# Nanobody mutations against a SUKH-3 immunity protein

The target is the SUKH-3 immunity protein of an Actinomycetes toxin-antitoxin system.

Target sequence: MTRAAATGYDGLSSRQPPESELRAFLRDCFALGDEELFVGHADRVTEALAAIPADARFAAFCTYREVSGHFAMAFDVGIEGRLAERVGRREFAVRLAACFATYVLYGDTEPPGLWSLIRPDGSHLLAALHEDDDRYLLDVVTAPLPDKPGVRVDESLWQVH

Starting nanobody: QLQLVESGGGLVQAGGSLRLSCTASGFSFIMGWFRQGPGKEREFVASILWFTGITYYADSVKGRFTISRDNAKNTLYLQMNSLKSEDTAVYYCAAVLVFALDAAPDPDKYDYWGKGTRVTVSS

Modelled complex:
Amino acid sequence: MTRAAATGYDGLSSRQPPESELRAFLRDCFALGDEELFVGHADRVTEALAAIPADARFAAFCTYREVSGHFAMAFDVGIEGRLAERVGRREFAVRLAACFATYVLYGDTEPPGLWSLIRPDGSHLLAALHEDDDRYLLDVVTAPLPDKPGVRVDESLWQVH
Amino acid sequence: QLQLVESGGGLVQAGGSLRLSCTASGFSFIMGWFRQGPGKEREFVASILWFTGITYYADSVKGRFTISRDNAKNTLYLQMNSLKSEDTAVYYCAAVLVFALDAAPDPDKYDYWGKGTRVTVSS
Repeated sequence: MTRAAATGYDGLSSRQPPESELRAFLRDCFALGDEELFVGHADRVTEALAAIPADARFAAFCTYREVSGHFAMAFDVGIEGRLAERVGRREFAVRLAACFATYVLYGDTEPPGLWSLIRPDGSHLLAALHEDDDRYLLDVVTAPLPDKPGVRVDESLWQVH
Repeated sequence: QLQLVESGGGLVQAGGSLRLSCTASGFSFIMGWFRQGPGKEREFVASILWFTGITYYADSVKGRFTISRDNAKNTLYLQMNSLKSEDTAVYYCAAVLVFALDAAPDPDKYDYWGKGTRVTVSS
């Protein structure tokens, strides 16, 4: 019989926590043992995997890298389907935002070109994002961001959704 | 349920090139290409591990075929160059949903399979 599909929780964070803290967050969020979780910088994954047993298996696999603009970290978290059944994409983003007091942006909205933005308090906005060569800038959001007063506000983005 | 749809197969002369595509409906830790020639068992061609960029190739295609992935489009590619008549086969895209380092070349470890796309190399 087929296994439940794996899923990826990718996105951007306005802060970049230390790797050890990101690992602790993921372990707690998905209730994983240390050996079930990989966390590493995207540029060093090949090296890191060479140092572990060939029969190692991971229920969750996280890579991250530095970005610039309104965000500091891009993350990609692949998880087994059973984990996604317990913690959905929005809940993951809400927990991440709260844990590190960070904005979390993730995709999957319709129409194309809009993103979900989770504030540290767990509230959900829509955002338009401009990307240029790993520089990510919020163009428009659906509510004011006190610490980013130059970002335009347009509540009508909710109407296109 | 992950769905995989291959395309790009066709008739090509020996020495020629083709590019196969496989569009996935969702996320996968490892994707690969397998092939089954007339009267033969299915054999491993190439695989790529999600996020690492690590690729693995069967000896018979190394140096001629290149596997790649476009993460934004959930699309897997197989660029096939210097094609030989022995490359004639139905090519299948396949996916492994659990990250296991030793799964890549083993067809019994792949959870999802496409319907295949036919490649015929004429001499």

Every structure and binding effect described here is computed, not measured.

## Round 1: L101M and D102Y

The starting nanobody, our first parent, has no reliable placement on the target, so its L101 and D102 have no assignable contacts. With L101M and D102Y, predicted binding moves downward. The variant cannot be placed either, leaving the drop unexplained.

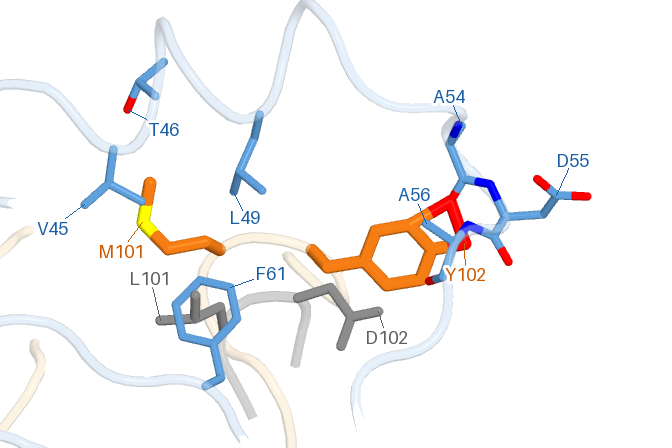
L101M and D102Y near target L49, A54 and D55, with the parent overlaid on the variant's pose (old side chains gray, new ones orange, target residues blue). Each close-up shows one of several predicted models, with close polar atoms joined by dashes; only those that persist from model to model count as bonds in the text.

## Round 2: F27D and V98D

Aspartates replace two hydrophobic binder residues whose partners are unknown. Against the parent, predicted binding is judged worse. There is still no trustworthy pose to interpret.

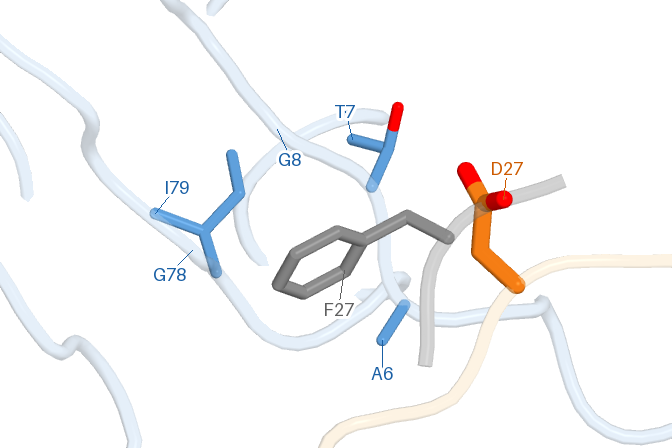
F27D beside target A6, T7, G8 and G78.

## Round 3: V98D and A100F

V98D now comes with A100F, which adds a ring to the same unplaced parent. When both are introduced, modelled binding declines. The pose remains uncertain, and the starting nanobody stays the parent.

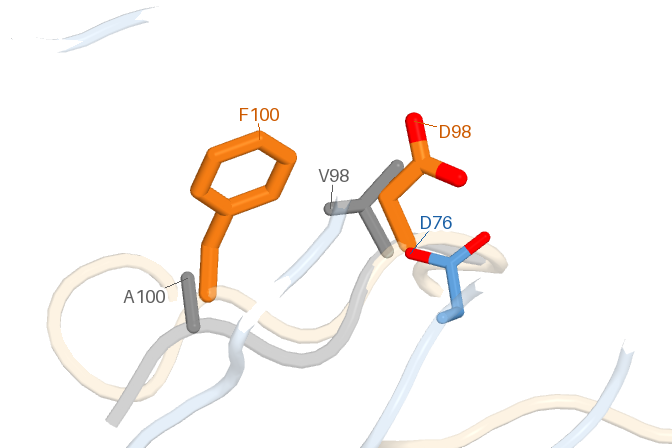
V98D and A100F near target D76, with the parent overlaid on the variant's pose.

## Round 4: L97D and V98Y

Binder L97 and V98, neither with defined contacts, become aspartate and tyrosine. Predicted binding moves sharply upward, and this variant becomes the parent.

A clear pose emerges: Y98 rests against target R57 and E80, while D97 grazes target R3 through A6 and E80. Polar groups may suit these charged surroundings better than aliphatic ones, though neither mutation can be credited alone.

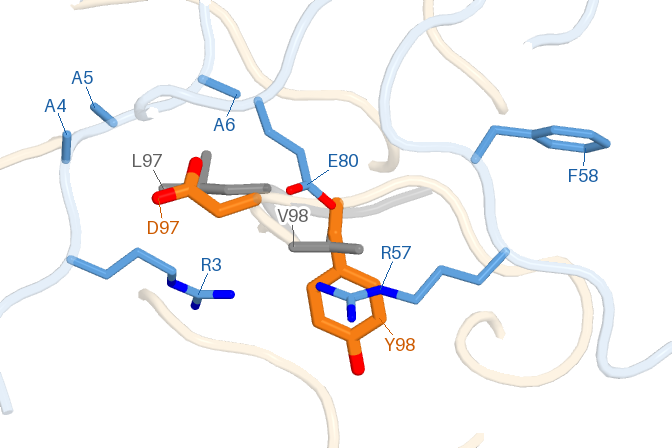
L97D and V98Y among target R3, A6, R57 and E80.

## Round 5: A100Q and D102Y

Binder A100 touches target R57, while D102 lies against target A54 and D55, making a backbone hydrogen bond to A54. With glutamine and tyrosine there, predicted binding is judged far worse. The pose becomes unreliable, perhaps because larger side chains crowd this target loop.

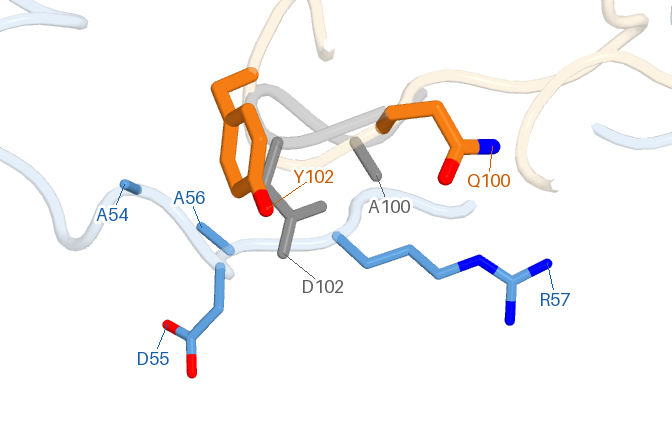
A100Q and D102Y overlaid on the parent's pose, beside target A54 through R57.

## Round 6: D102S and K109E

Binder D102, the partner of target A54, becomes serine, and K109, which has no steady contact, reverses charge. Once these enter the parent, expected binding declines steeply.

S102 only brushes target A54, without the backbone bond, and E109 hardly reaches target R57. Losing that bond may matter, but either mutation could be responsible.

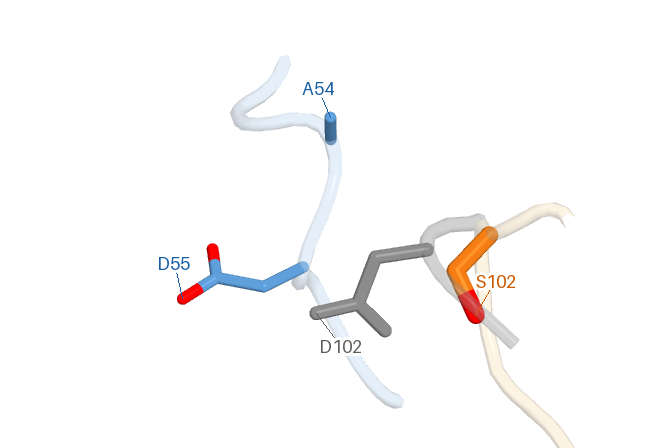
D102S beside target A54 and D55.

## Round 7: T52L and D111W

Binder T52 sits against target V45 and F61, and D111 forms a salt bridge with target R3. With leucine and tryptophan, the predicted direction for binding is downward.

L52 keeps the same neighbours, while W111 leans on R3 without pairing its charge. The missing salt bridge is the likelier cost.

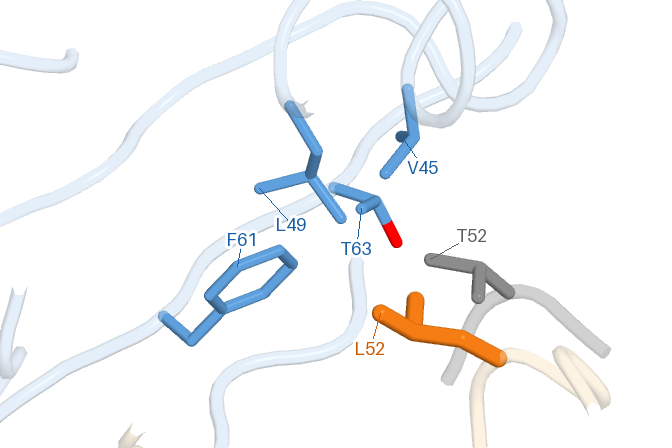
T52L near target V45 and F61.

## Round 8: F29I and F99I

Binder F29 contacts target A6, G78 and I79. F99 meets target F58 and F61, with a backbone hydrogen bond to F58. The double isoleucine variant is predicted to bind far worse than the parent.

No dependable pose remains. Branched side chains probably cannot replace one or both flat rings.

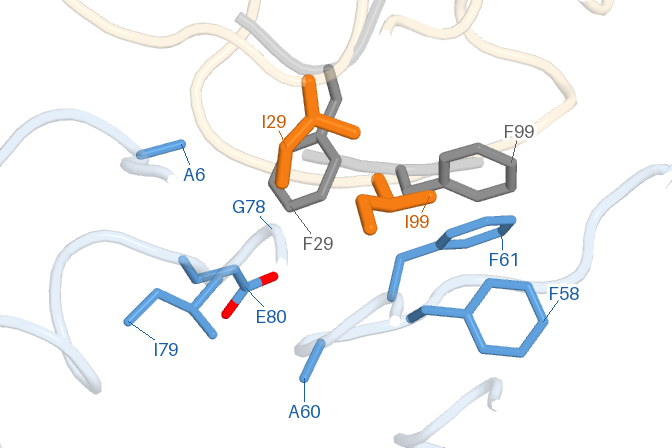
F29I and F99I with target A6, F58, F61 and I79.

## Round 9: F51I and Y98R

Binder F51 covers target F61 and strand residues D76 to G78, while Y98 touches target R57 and E80. When isoleucine and arginine replace them, computed binding improves, and both carry forward.

I51 nestles against target F61 and T63. Binder D97 now packs against target A6, and D102 gains a salt bridge to target R57. A better overall fit may outweigh two like-charge approaches: binder R98 near target R3, and binder K109 near R57.

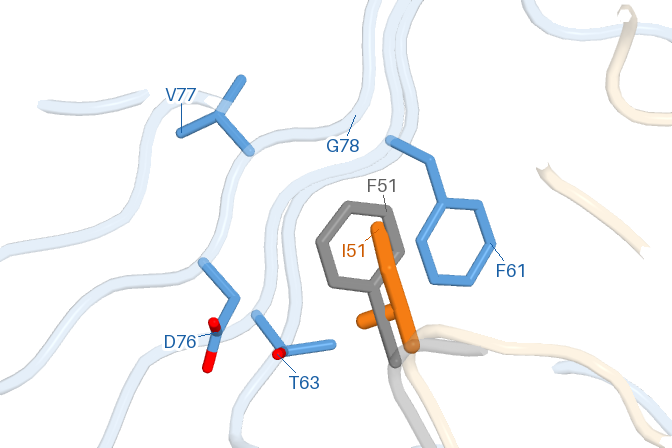
F51I with target F61, T63 and D76 through G78.

## Round 10: D111N and Y112L

Binder D111 pairs with target R3, and Y112 skims target R3 and A5. With asparagine and leucine, predicted binding heads steeply downward.

The variant has no convincing pose. Asparagine keeps aspartate's size without its charge, which again points to the salt bridge, although Y112L may contribute.

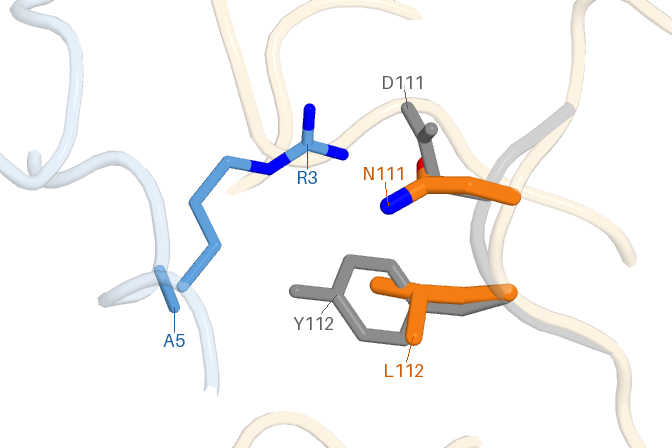
D111N and Y112L overlaid on the parent's pose, near target R3 and A5.

## Round 11: A100E and D102S

Binder A100 touches target R57, while D102 pairs with that arginine and bonds to target A54. With glutamate and serine, predicted binding is judged better, making this the new parent.

E100 takes over the R57 salt bridge. S102 keeps the backbone bond to A54, and binder L101 adds another while losing contact with target I52. The two like-charge approaches from round 9 disappear.

D102S also appears in round 6, so its effect seems to depend on context. Serine may be enough once a nearby acid engages R57.

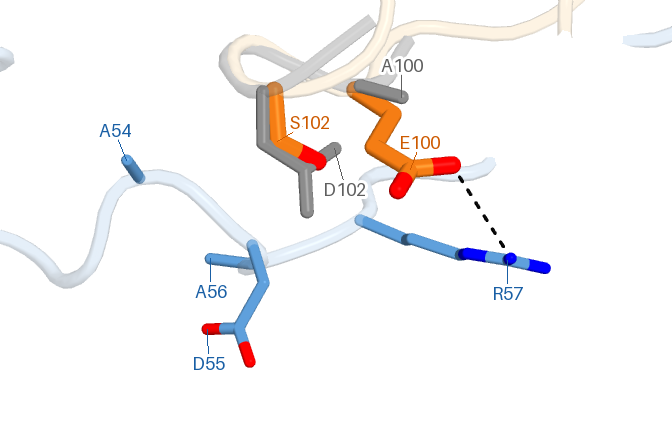
A100E and D102S along target A54 through R57.

## Round 12: F27L and E100P

Binder F27 lies across target A6, T7, G8 and G78, and E100 pairs with target R57. When leucine and proline are introduced, modelled binding falls sharply.

The pose is no longer reliable. Proline removes the charge and restricts the backbone, while leucine may cover those small target residues less well than a ring.

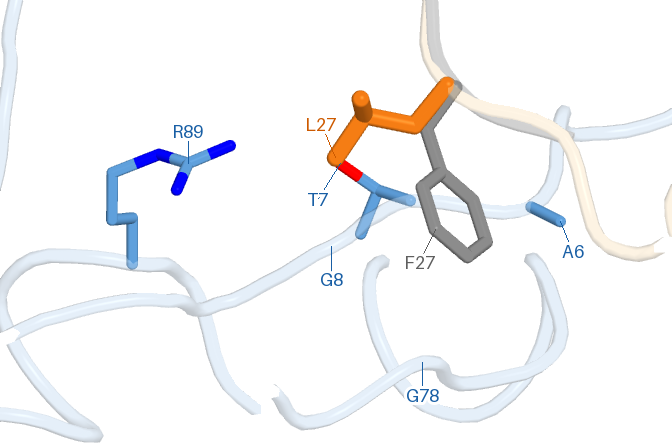
F27L overlaid on the parent's pose, near target A6, T7, G8 and G78.

## Round 13: E100S and L101Y

Binder E100 holds target R57, and L101 fits against target L49 and A54. Serine and tyrosine send predicted binding strongly downward. With no clear pose, a lost salt bridge and crowding by tyrosine are both plausible causes.

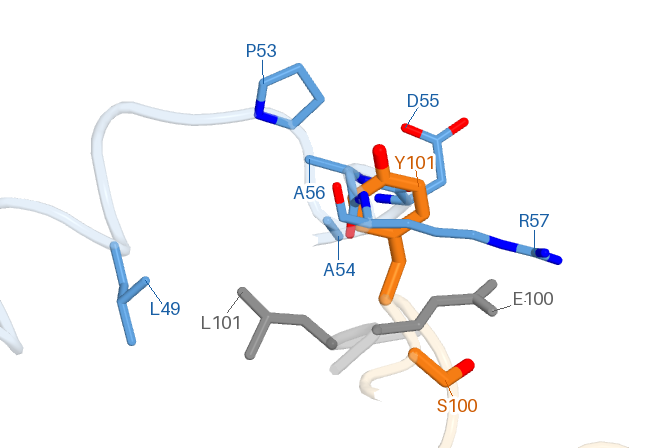
E100S and L101Y overlaid on the parent's pose, near target L49, A54 and R57.

## Round 14: F27S and D111Q

These mutations replace the binder's ring over target A6 to G8 and its acid facing target R3. Against the parent, expected binding is judged far worse. Placement becomes uncertain, consistent with rounds 10 and 12, though neither position is tested alone.

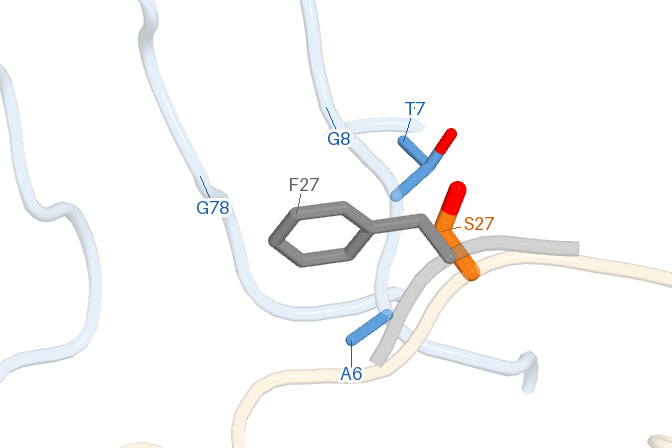
F27S overlaid on the parent's pose, beside target A6, T7, G8 and G78.

## Round 15: T52S and L101P

Binder T52 touches target V45 and F61, while L101 contacts target L49 and bonds to the A54 backbone. When serine and proline enter the parent, predicted binding declines greatly.

S52 retains only V45, and P101 just grazes target A56. Both backbone bonds to A54 vanish, and binder K109 again approaches target R57. Proline, which has no amide hydrogen, probably disrupts the pairing between the loops.

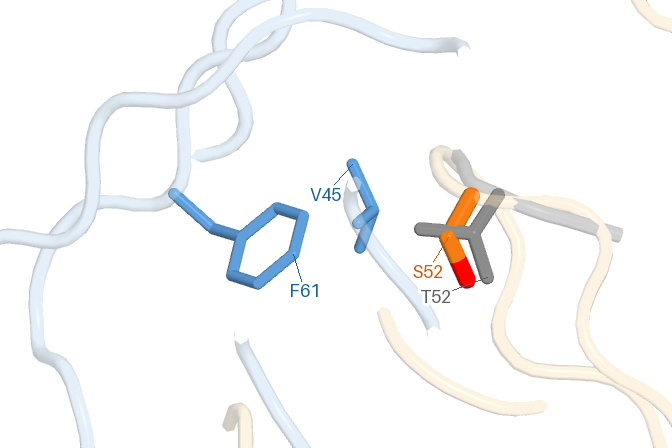
T52S beside target V45 and F61.

## The best design and what the target wants

The round 11 variant ranks highest, with predicted binding far better than the start and a confidently modelled interface. It carries F51I, L97D, V98R, A100E and D102S.

Final sequence: QLQLVESGGGLVQAGGSLRLSCTASGFSFIMGWFRQGPGKEREFVASILWITGITYYADSVKGRFTISRDNAKNTLYLQMNSLKSEDTAVYYCAAVDRFELSAAPDPDKYDYWGKGTRVTVSS

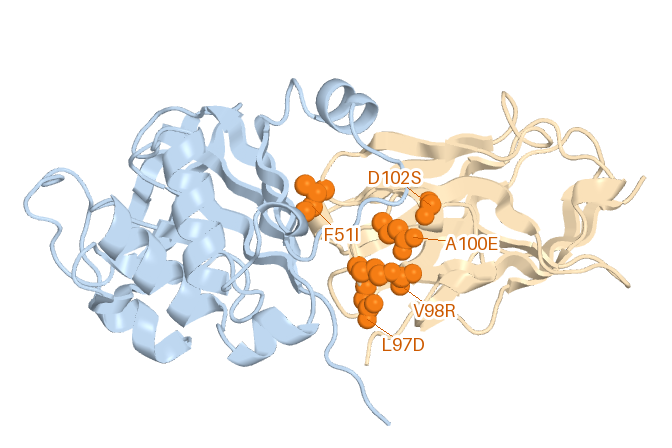
The final complex, with the target pale blue, the binder pale orange and side chains that differ from the start as orange spheres.

Since mutations come in pairs, single-position preferences are inferences. The predictions favor aromatic rings at binder 27 and 29, over target A6 and G78, and at 99, against target L49, F58 and F61. Compact binder I51 and T52 also meet F61, with binder I54 on target T46.

They also favor acids at binder 100 and 111, facing target R57 and R3, and backbone bonds from L101 and a small residue at 102 to target A54. Binder D97 and R98 each arrive in a favorable pair, but R98 ends up near the like-charged target R57, so its own value is unclear.

The changes to avoid, by these predictions, are removing those three rings, neutralizing the acids at 100 and 111, and putting proline or bulky aromatics into binder positions 100 to 102.